The target is a cold shock domain-containing protein from Gammaproteobacteria.

Target sequence: MEDPEYYKGIINTYNHLKGFGFIRREKGKDVFFFFEDFIERNANITIGDTVKFIIEKKPKGPRAFKIEVVSGIDQH

Starting antibody Fv, numbered sequentially along each chain: VH: QVQLVQSGAEVKKPGSSVKVSCKASGYTSSFFNAHWVRQAPGQGLEWIGVINVYNGLEAYNQKFKGRATITADKSTSTAYMELSSLRSEDTAVYYCARPLNRFIEYSESLVVWGQGTLVTVSS VL: QIQLTQSPSSLSASVGDRVTITCSASSSVSYIYWYQQKPGKAPKAWIYKTSYLESGVPSRFSGSGSGTDYTLTISSLQPEDFATYYCQQDENDIYTFGGGTKVEIK

The two are predicted to dock like this:
Amino acid sequence: MEDPEYYKGIINTYNHLKGFGFIRREKGKDVFFFFEDFIERNANITIGDTVKFIIEKKPKGPRAFKIEVVSGIDQH
Amino acid sequence: QVQLVQSGAEVKKPGSSVKVSCKASGYTSSFFNAHWVRQAPGQGLEWIGVINVYNGLEAYNQKFKGRATITADKSTSTAYMELSSLRSEDTAVYYCARPLNRFIEYSESLVVWGQGTLVTVSS
Amino acid sequence: QIQLTQSPSSLSASVGDRVTITCSASSSVSYIYWYQQKPGKAPKAWIYKTSYLESGVPSRFSGSGSGTDYTLTISSLQPEDFATYYCQQDENDIYTFGGGTKVEIK
Repeated sequence: MEDPEYYKGIINTYNHLKGFGFIRREKGKDVFFFFEDFIERNANITIGDTVKFIIEKKPKGPRAFKIEVVSGIDQH
Repeated sequence: QVQLVQSGAEVKKPGSSVKVSCKASGYTSSFFNAHWVRQAPGQGLEWIGVINVYNGLEAYNQKFKGRATITADKSTSTAYMELSSLRSEDTAVYYCARPLNRFIEYSESLVVWGQGTLVTVSS
Repeated sequence: QIQLTQSPSSLSASVGDRVTITCSASSSVSYIYWYQQKPGKAPKAWIYKTSYLESGVPSRFSGSGSGTDYTLTISSLQPEDFATYYCQQDENDIYTFGGGTKVEIK
């Protein structure tokens, strides 16, 4: 099995009541996500967070899943 | 397949409260919004409010603010609506309803409806 | 809160007629949703995001509009289409319904 292609983006919008939002990519359309598409349970979803994710093409457009917040700096 | 099953009909006196339950069966955890909508006899649909059963955030029709309380128990997949200070004009069928995540574009349509609960308020 | 005014409140039509129902919002909304309800039954989601048909909805139904003015059209009315139709909006997470339009057989 081949590993899926991962993308990076920034959480652009998030509706806390309805539990969905969009991830802004450098190239391409914003990608829809649902809060349960995060790998971490009870992830704290914050507008402006950098995330990595995979995309599944759906009839109405791309959807993100297996979403992880990407740490900007590793500590040694 | 998701089904919503509501508690049975109720007869209440003016000034009392009613609490209607709505249990989801066959439900996945993809959507956690539970809505309440009522319909008085011969009348149209009236939205009461919504809860996100995962994080507890709520929104209400201004008309019901202070009288309606929507709660949820995630462990039993059950949502509740309590309406206080009942009046005869609160006589209606009370529905619970939920949207479903169908596609990349989340549909906010209320797709799954309970069977309705008749609440009658009379002296 | 945004008020939705449906027109007409009721209409009588014959099988095969073209029927148009309007929904006017008190201020601009992004989308209108439509529901069909038959007597004694819960409403059914019918059209979402203004113009997309729910699964199983016949192609004779269409929705259109923007801003404050929206329509539902049935191009050729069928016997199973006699029902009450409601519009709904969810701008800023506050839902409101129109007053409904009852479509009756002539």

All structures here are computer models, and the effects on binding are predicted from them rather than measured.

What does light-chain D93S do to the starting design?

Result: Predicted binding is reduced. The aspartate hydrogen-bonds to target N15, rests against L17 and forms a salt bridge with K18. Serine may be too short to take over, and the variant cannot be placed reliably on the target.

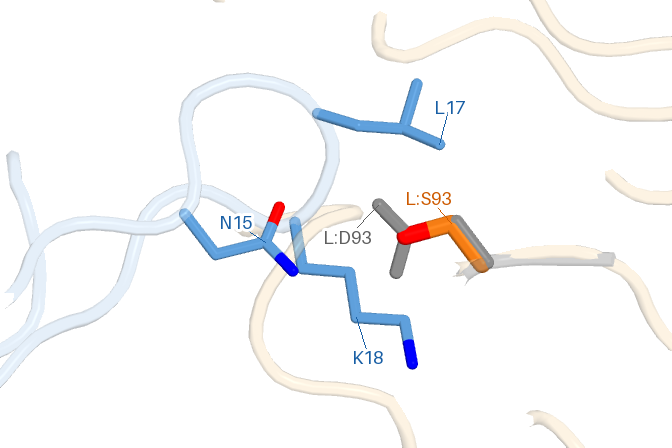
Light-chain D93S on the earlier pose, with the old side chain gray, the new one orange and target N15, L17 and K18 blue. Here and below, any dashes link polar atoms that lie close in one sampled model; only those that persist from model to model count as bonds in the text.

How does heavy-chain F103G fare?

Result: Predicted binding is essentially unchanged. Phenylalanine touches target P59, whereas glycine finds no lasting partner, and heavy-chain Y54 loses contacts with target N42. These interactions appear dispensable here.

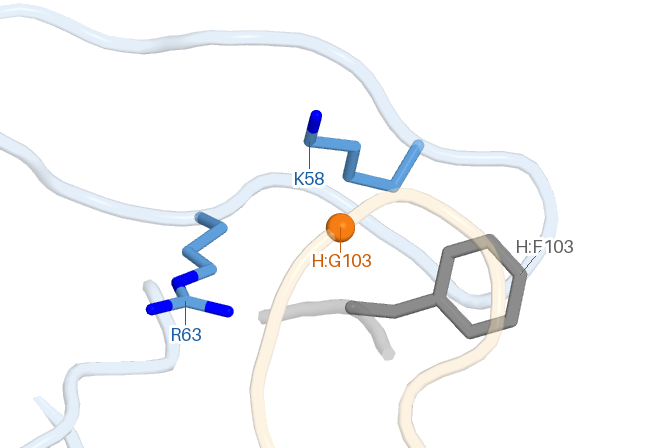
Heavy-chain F103G near target K58 and R63, with the old binder overlaid on the new pose.

What follows from heavy-chain I104V?

Result: It ranks about level with the incumbent. Isoleucine lies against target F32, K58 and K60 through R63, while valine meets only P59. A new contact between heavy-chain E105 and target K60 may partly compensate.

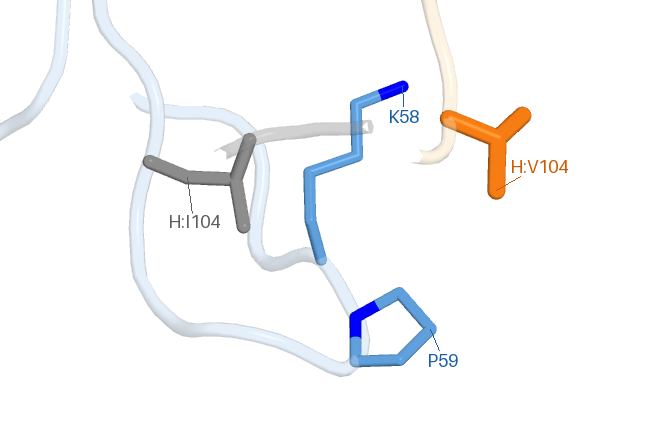
Heavy-chain I104V near target K58 and P59, with the old binder overlaid on the new pose.

What about heavy-chain S29R?

Result: This mutation is predicted to weaken binding. Serine hydrogen-bonds to target E36. Arginine could in principle pair with that acid, but it yields no dependable pose, perhaps because it is too bulky.

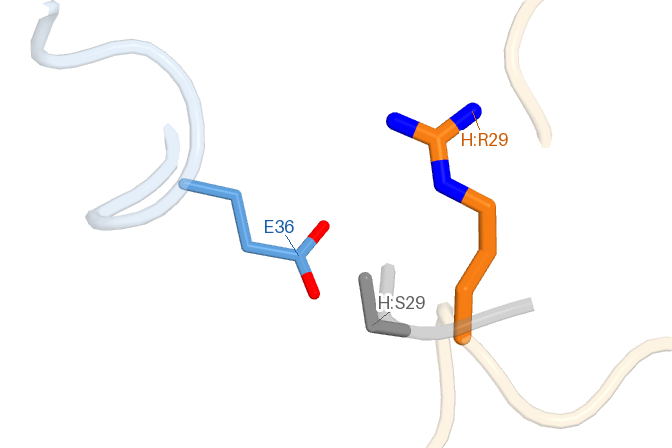
Heavy-chain S29R beside target E36.

How does heavy-chain F32K compare?

Result: It ranks lower. The phenylalanine packs against target F35, and with lysine the binding mode becomes uncertain. A flexible, charged side chain is probably a poor partner for that ring.

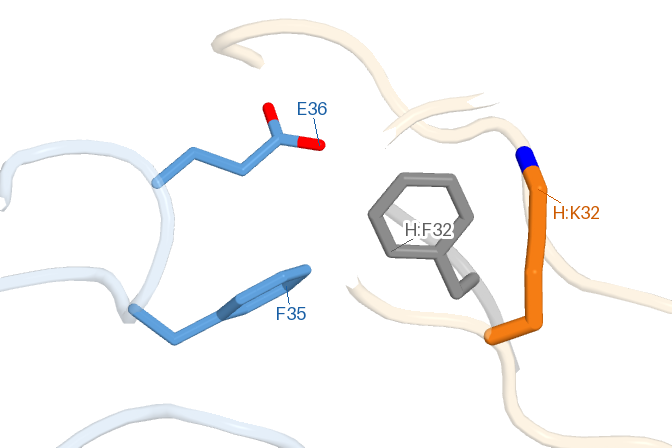
Heavy-chain F32K with target F35 and E36.

What happens with heavy-chain N101V?

Result: Predicted binding holds steady, so the starting design remains the incumbent. A hydrogen bond to target R63 gives way to nonpolar contact with target F34, apparently an even trade.

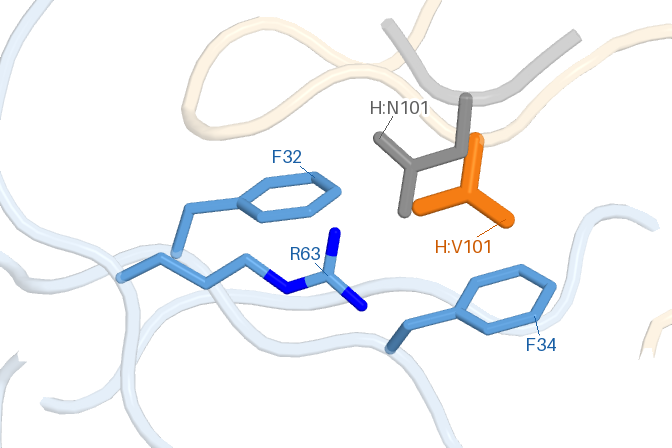
Heavy-chain N101V with target F32, F34 and R63.

What does heavy-chain I104A+E108S do?

Result: The pair outperforms the starting design in silico and becomes the incumbent. Alanine still touches target F32, K58, G61 and R63, giving up K60 and P62. The glutamate grazes target K18 and F20, the serine only K18.

Heavy-chain F103 gains a backbone hydrogen bond to target R63, and heavy-chain E105 and Y106 reach target K60 and K18, respectively. Meanwhile, heavy-chain Y54 loses contacts with target N42, and light-chain Y95 leaves target K18. The CDR-H3 loop may sit better, but neither mutation can be credited alone.

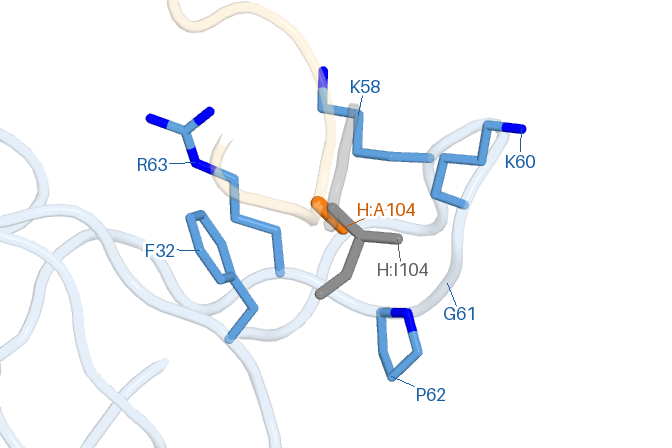
Heavy-chain I104A with target F32, K58, K60, G61, P62 and R63.

How does heavy-chain F103G fare in this background?

Result: Predicted binding is improved, and the mutation is kept. Glycine gives up target P59 but retains the backbone hydrogen bond to R63, while heavy-chain Y54 regains packing and hydrogen bonds with target N42. The same mutation is neutral in the starting design, where that backbone bond to R63 is absent, so its value seems to depend on the surrounding loop.

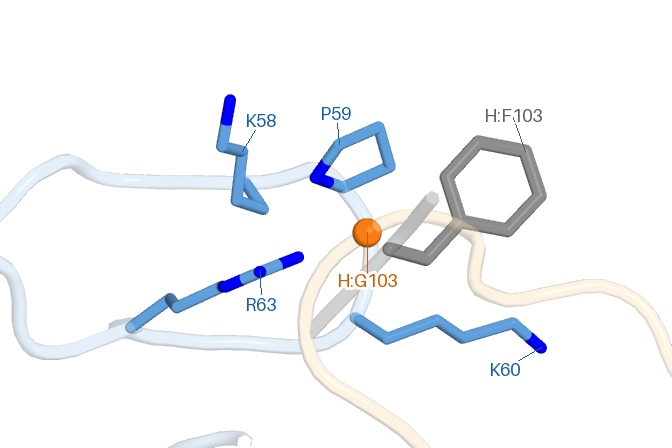
Heavy-chain F103G with target K58, P59, K60 and R63.

What comes of heavy-chain Y54F+E105G?

Result: This step ranks far lower. In the incumbent, the tyrosine touches target F35 and hydrogen-bonds to N42, and the glutamate lies against target K60. The variant lacks both the hydroxyl and the acidic side chain, and without a trustworthy pose it is unclear which loss matters more.

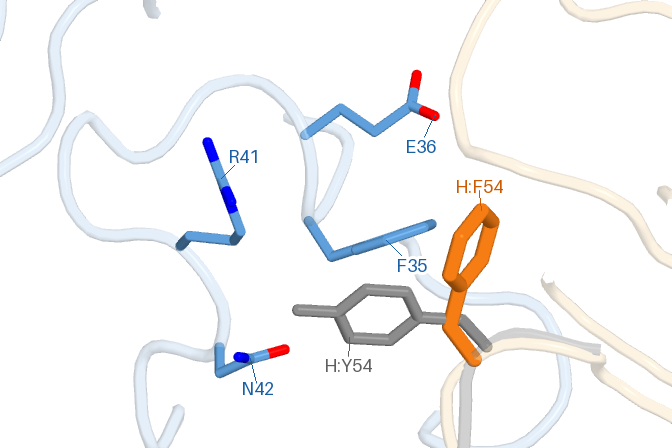
Heavy-chain Y54F on the earlier pose, with target F35, E36, R41 and N42.

What is the effect of heavy-chain S108W?

Result: It underperforms in silico. Serine only brushes target K18, whereas tryptophan presses against K18 and F20. Heavy-chain Y54 loses its hold on target N42, but similar losses are tolerated in earlier steps, so the contacts leave the cause unclear.

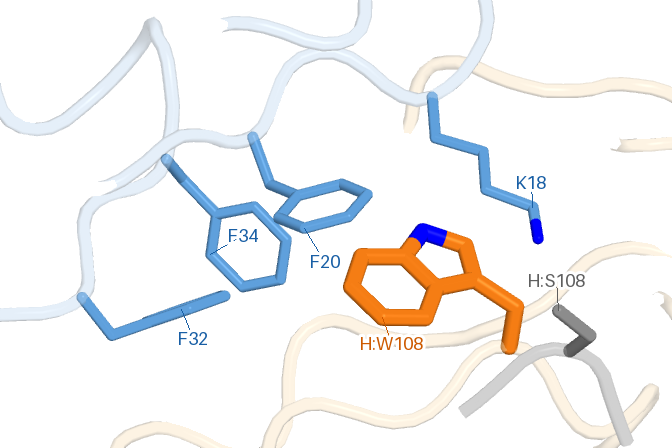
Heavy-chain S108W with target K18, F20, F32 and F34.

What does heavy-chain N101V do to the current incumbent?

Result: It is predicted to strengthen binding and is carried forward. Asparagine here touches target F34 and hydrogen-bonds to R63, while valine packs against both target F32 and F34. With the backbone of heavy-chain G103 now engaging target R63, a nonpolar side chain may be more useful than a second polar link.

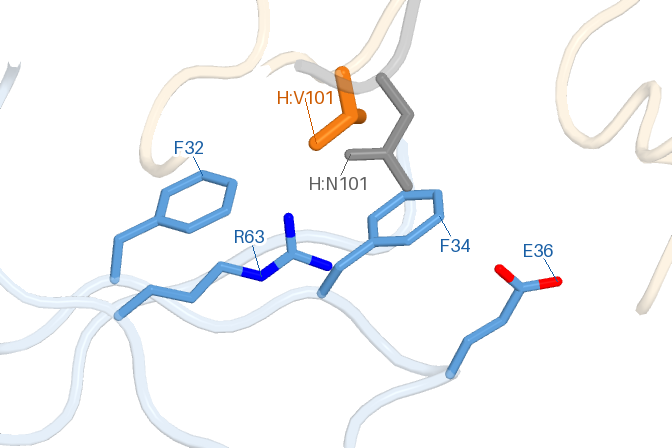
Heavy-chain N101V with target F32, F34, E36 and R63.

Where does heavy-chain Y54N+E58T rank?

Result: It ranks higher and becomes the incumbent. By this step the tyrosine contacts only target F35, as does the asparagine replacing it. Both the glutamate and the threonine merely skim target L17, and heavy-chain L57 loses contact with that leucine. The contacts do not explain the gain.

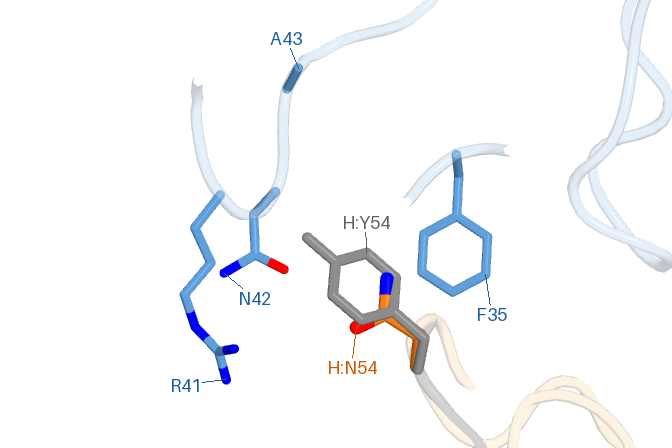
Heavy-chain Y54N with target F35, R41, N42 and A43.

What about heavy-chain F32L?

Result: Predicted binding is reduced. Both side chains touch target F34 and F35, so the difference may lie in how well they fit. Since lysine also ranks lower here, an aromatic ring appears to be preferred.

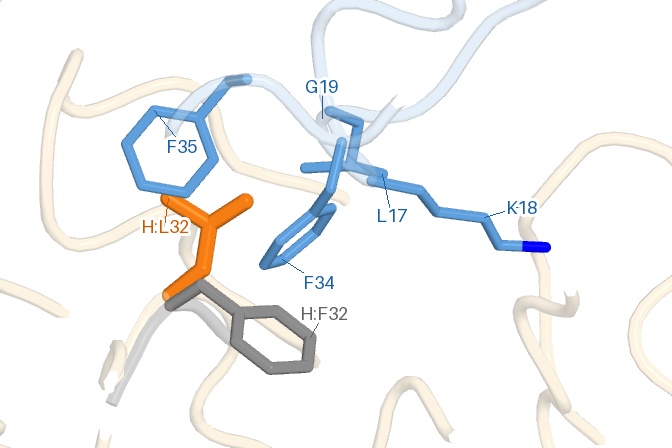
Heavy-chain F32L with target L17, K18, G19, F34 and F35.

How does heavy-chain E105F+Y106E compare?

Result: It is predicted to diminish binding sharply. The incumbent sets the glutamate against target K60 and the tyrosine against target K18, F20 and F32. The variant has no convincing pose. Putting a charge beside two phenylalanines is plausibly costly, though removing the acid beside the lysine could also contribute.

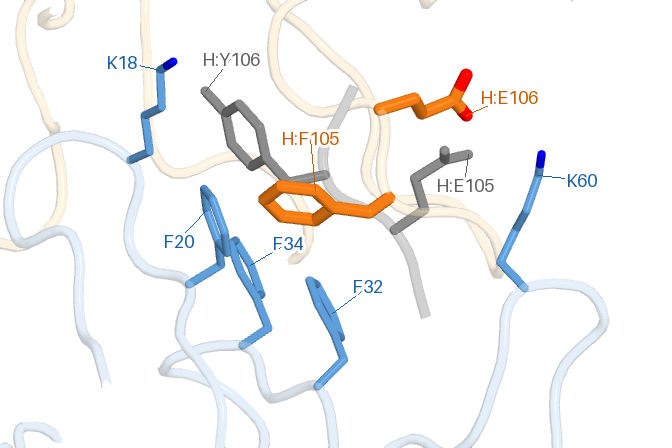
Heavy-chain E105F+Y106E on the earlier pose, with target K18, F20, F32, F34 and K60.

What happens with heavy-chain S30A+N33H?

Result: The pair underperforms by a wide margin in silico. Alanine loses serine's glancing contact with target E36. Histidine keeps asparagine's hydrogen bond to the target L17 backbone, and adds packing and a backbone bond with K18. Heavy-chain L57 and Y106 also gain contacts with target L17 and F34, respectively. These mostly added contacts do not account for the drop.

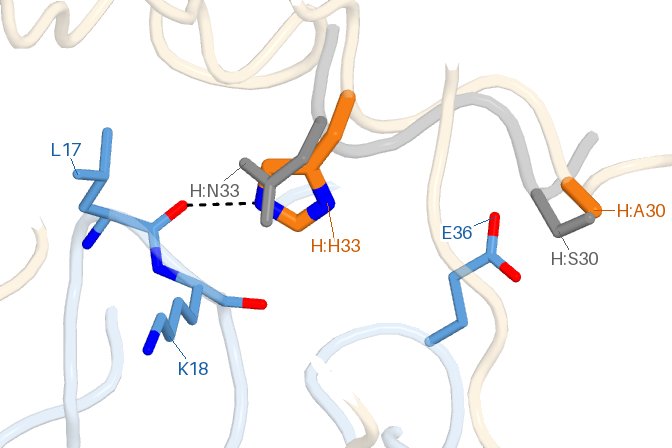
Heavy-chain S30A+N33H with target L17, K18 and E36.

What follows from light-chain D93N?

Result: Predicted binding is about the same, and the incumbent keeps its aspartate. Asparagine preserves the hydrogen bond to target N15 and the contact with L17, but lacks the K18 salt bridge. Taken with the serine variant, this suggests that shape and hydrogen bonding matter more than charge.

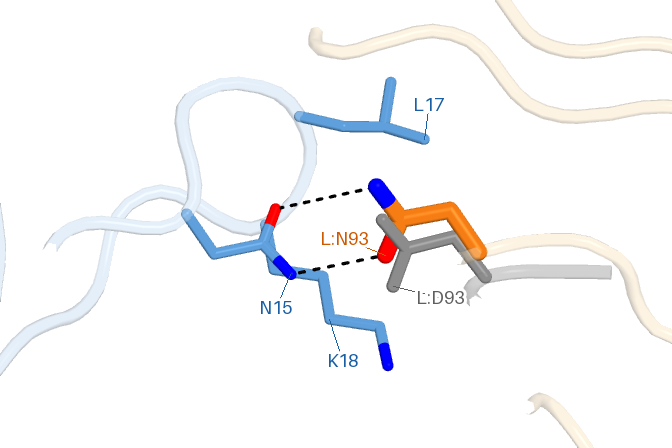
Light-chain D93N with target N15, L17 and K18.

What does heavy-chain Y106Q + light-chain D93E do?

Result: Predicted binding is greatly reduced. Glutamine still touches target K18 and F20 and adds a hydrogen bond to the K18 backbone, but loses tyrosine's contact with target F32. Glutamate keeps all of aspartate's interactions and adds packing against target K18, while heavy-chain A104 regains target G61. Lost aromatic packing is a likely cause, although neither mutation is tested alone.

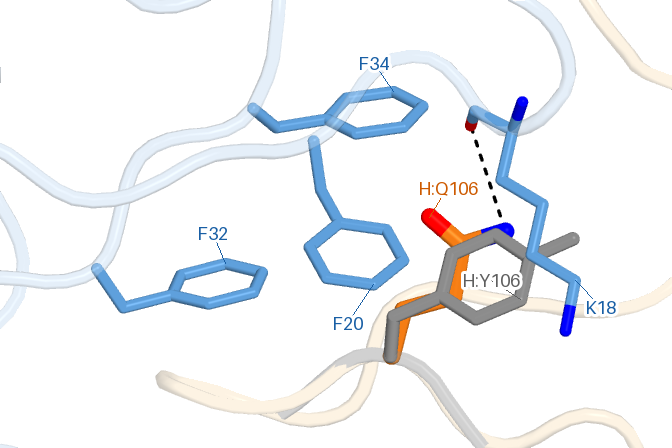
Heavy-chain Y106Q with target K18, F20, F32 and F34.

Which design ranks highest overall?

It carries heavy-chain Y54N+E58T+N101V+F103G+I104A+E108S, ranks far above the start in predicted binding and has a confidently modelled interface.

Final sequence: VH: QVQLVQSGAEVKKPGSSVKVSCKASGYTSSFFNAHWVRQAPGQGLEWIGVINVNNGLTAYNQKFKGRATITADKSTSTAYMELSSLRSEDTAVYYCARPLVRGAEYSSSLVVWGQGTLVTVSS VL: QIQLTQSPSSLSASVGDRVTITCSASSSVSYIYWYQQKPGKAPKAWIYKTSYLESGVPSRFSGSGSGTDYTLTISSLQPEDFATYYCQQDENDIYTFGGGTKVEIK

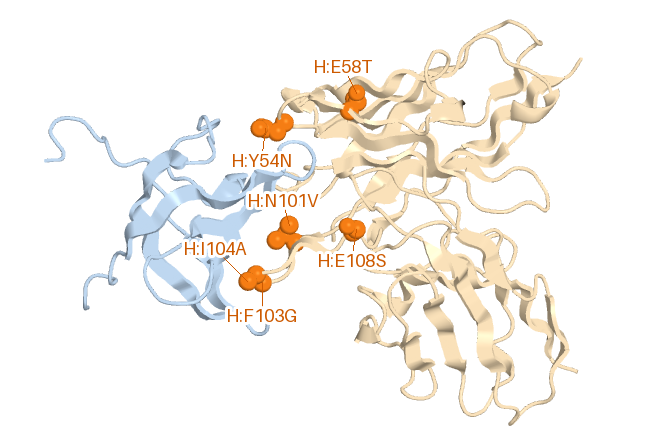
The final complex, with the target pale blue, the binder pale orange and side chains that differ from the start as orange spheres.

What does this target want from a binder?

The predictions favor aromatic and nonpolar partners for its phenylalanines: heavy-chain F32 against target F34 and F35, heavy-chain V101 against target F32 and F34, and probably heavy-chain Y106 against target F20 and F32. They also favor small residues in combination at heavy-chain 103, 104 and 108, with the loop backbone bonding to target R63.

Along target N15 to K18, the top design relies largely on compact polar groups. Heavy-chain N33, N52 and N55 hydrogen-bond to the target backbone, light-chain D90 pairs with target K18, and light-chain 93 accepts aspartate or asparagine.

The predictions argue against serine at light-chain 93 and, in the heavy chain, arginine at 29, tryptophan at 108, and lysine or leucine at 32. Paired mutations that replace heavy-chain N33, E105 or Y106 also warrant caution, even when they add contacts.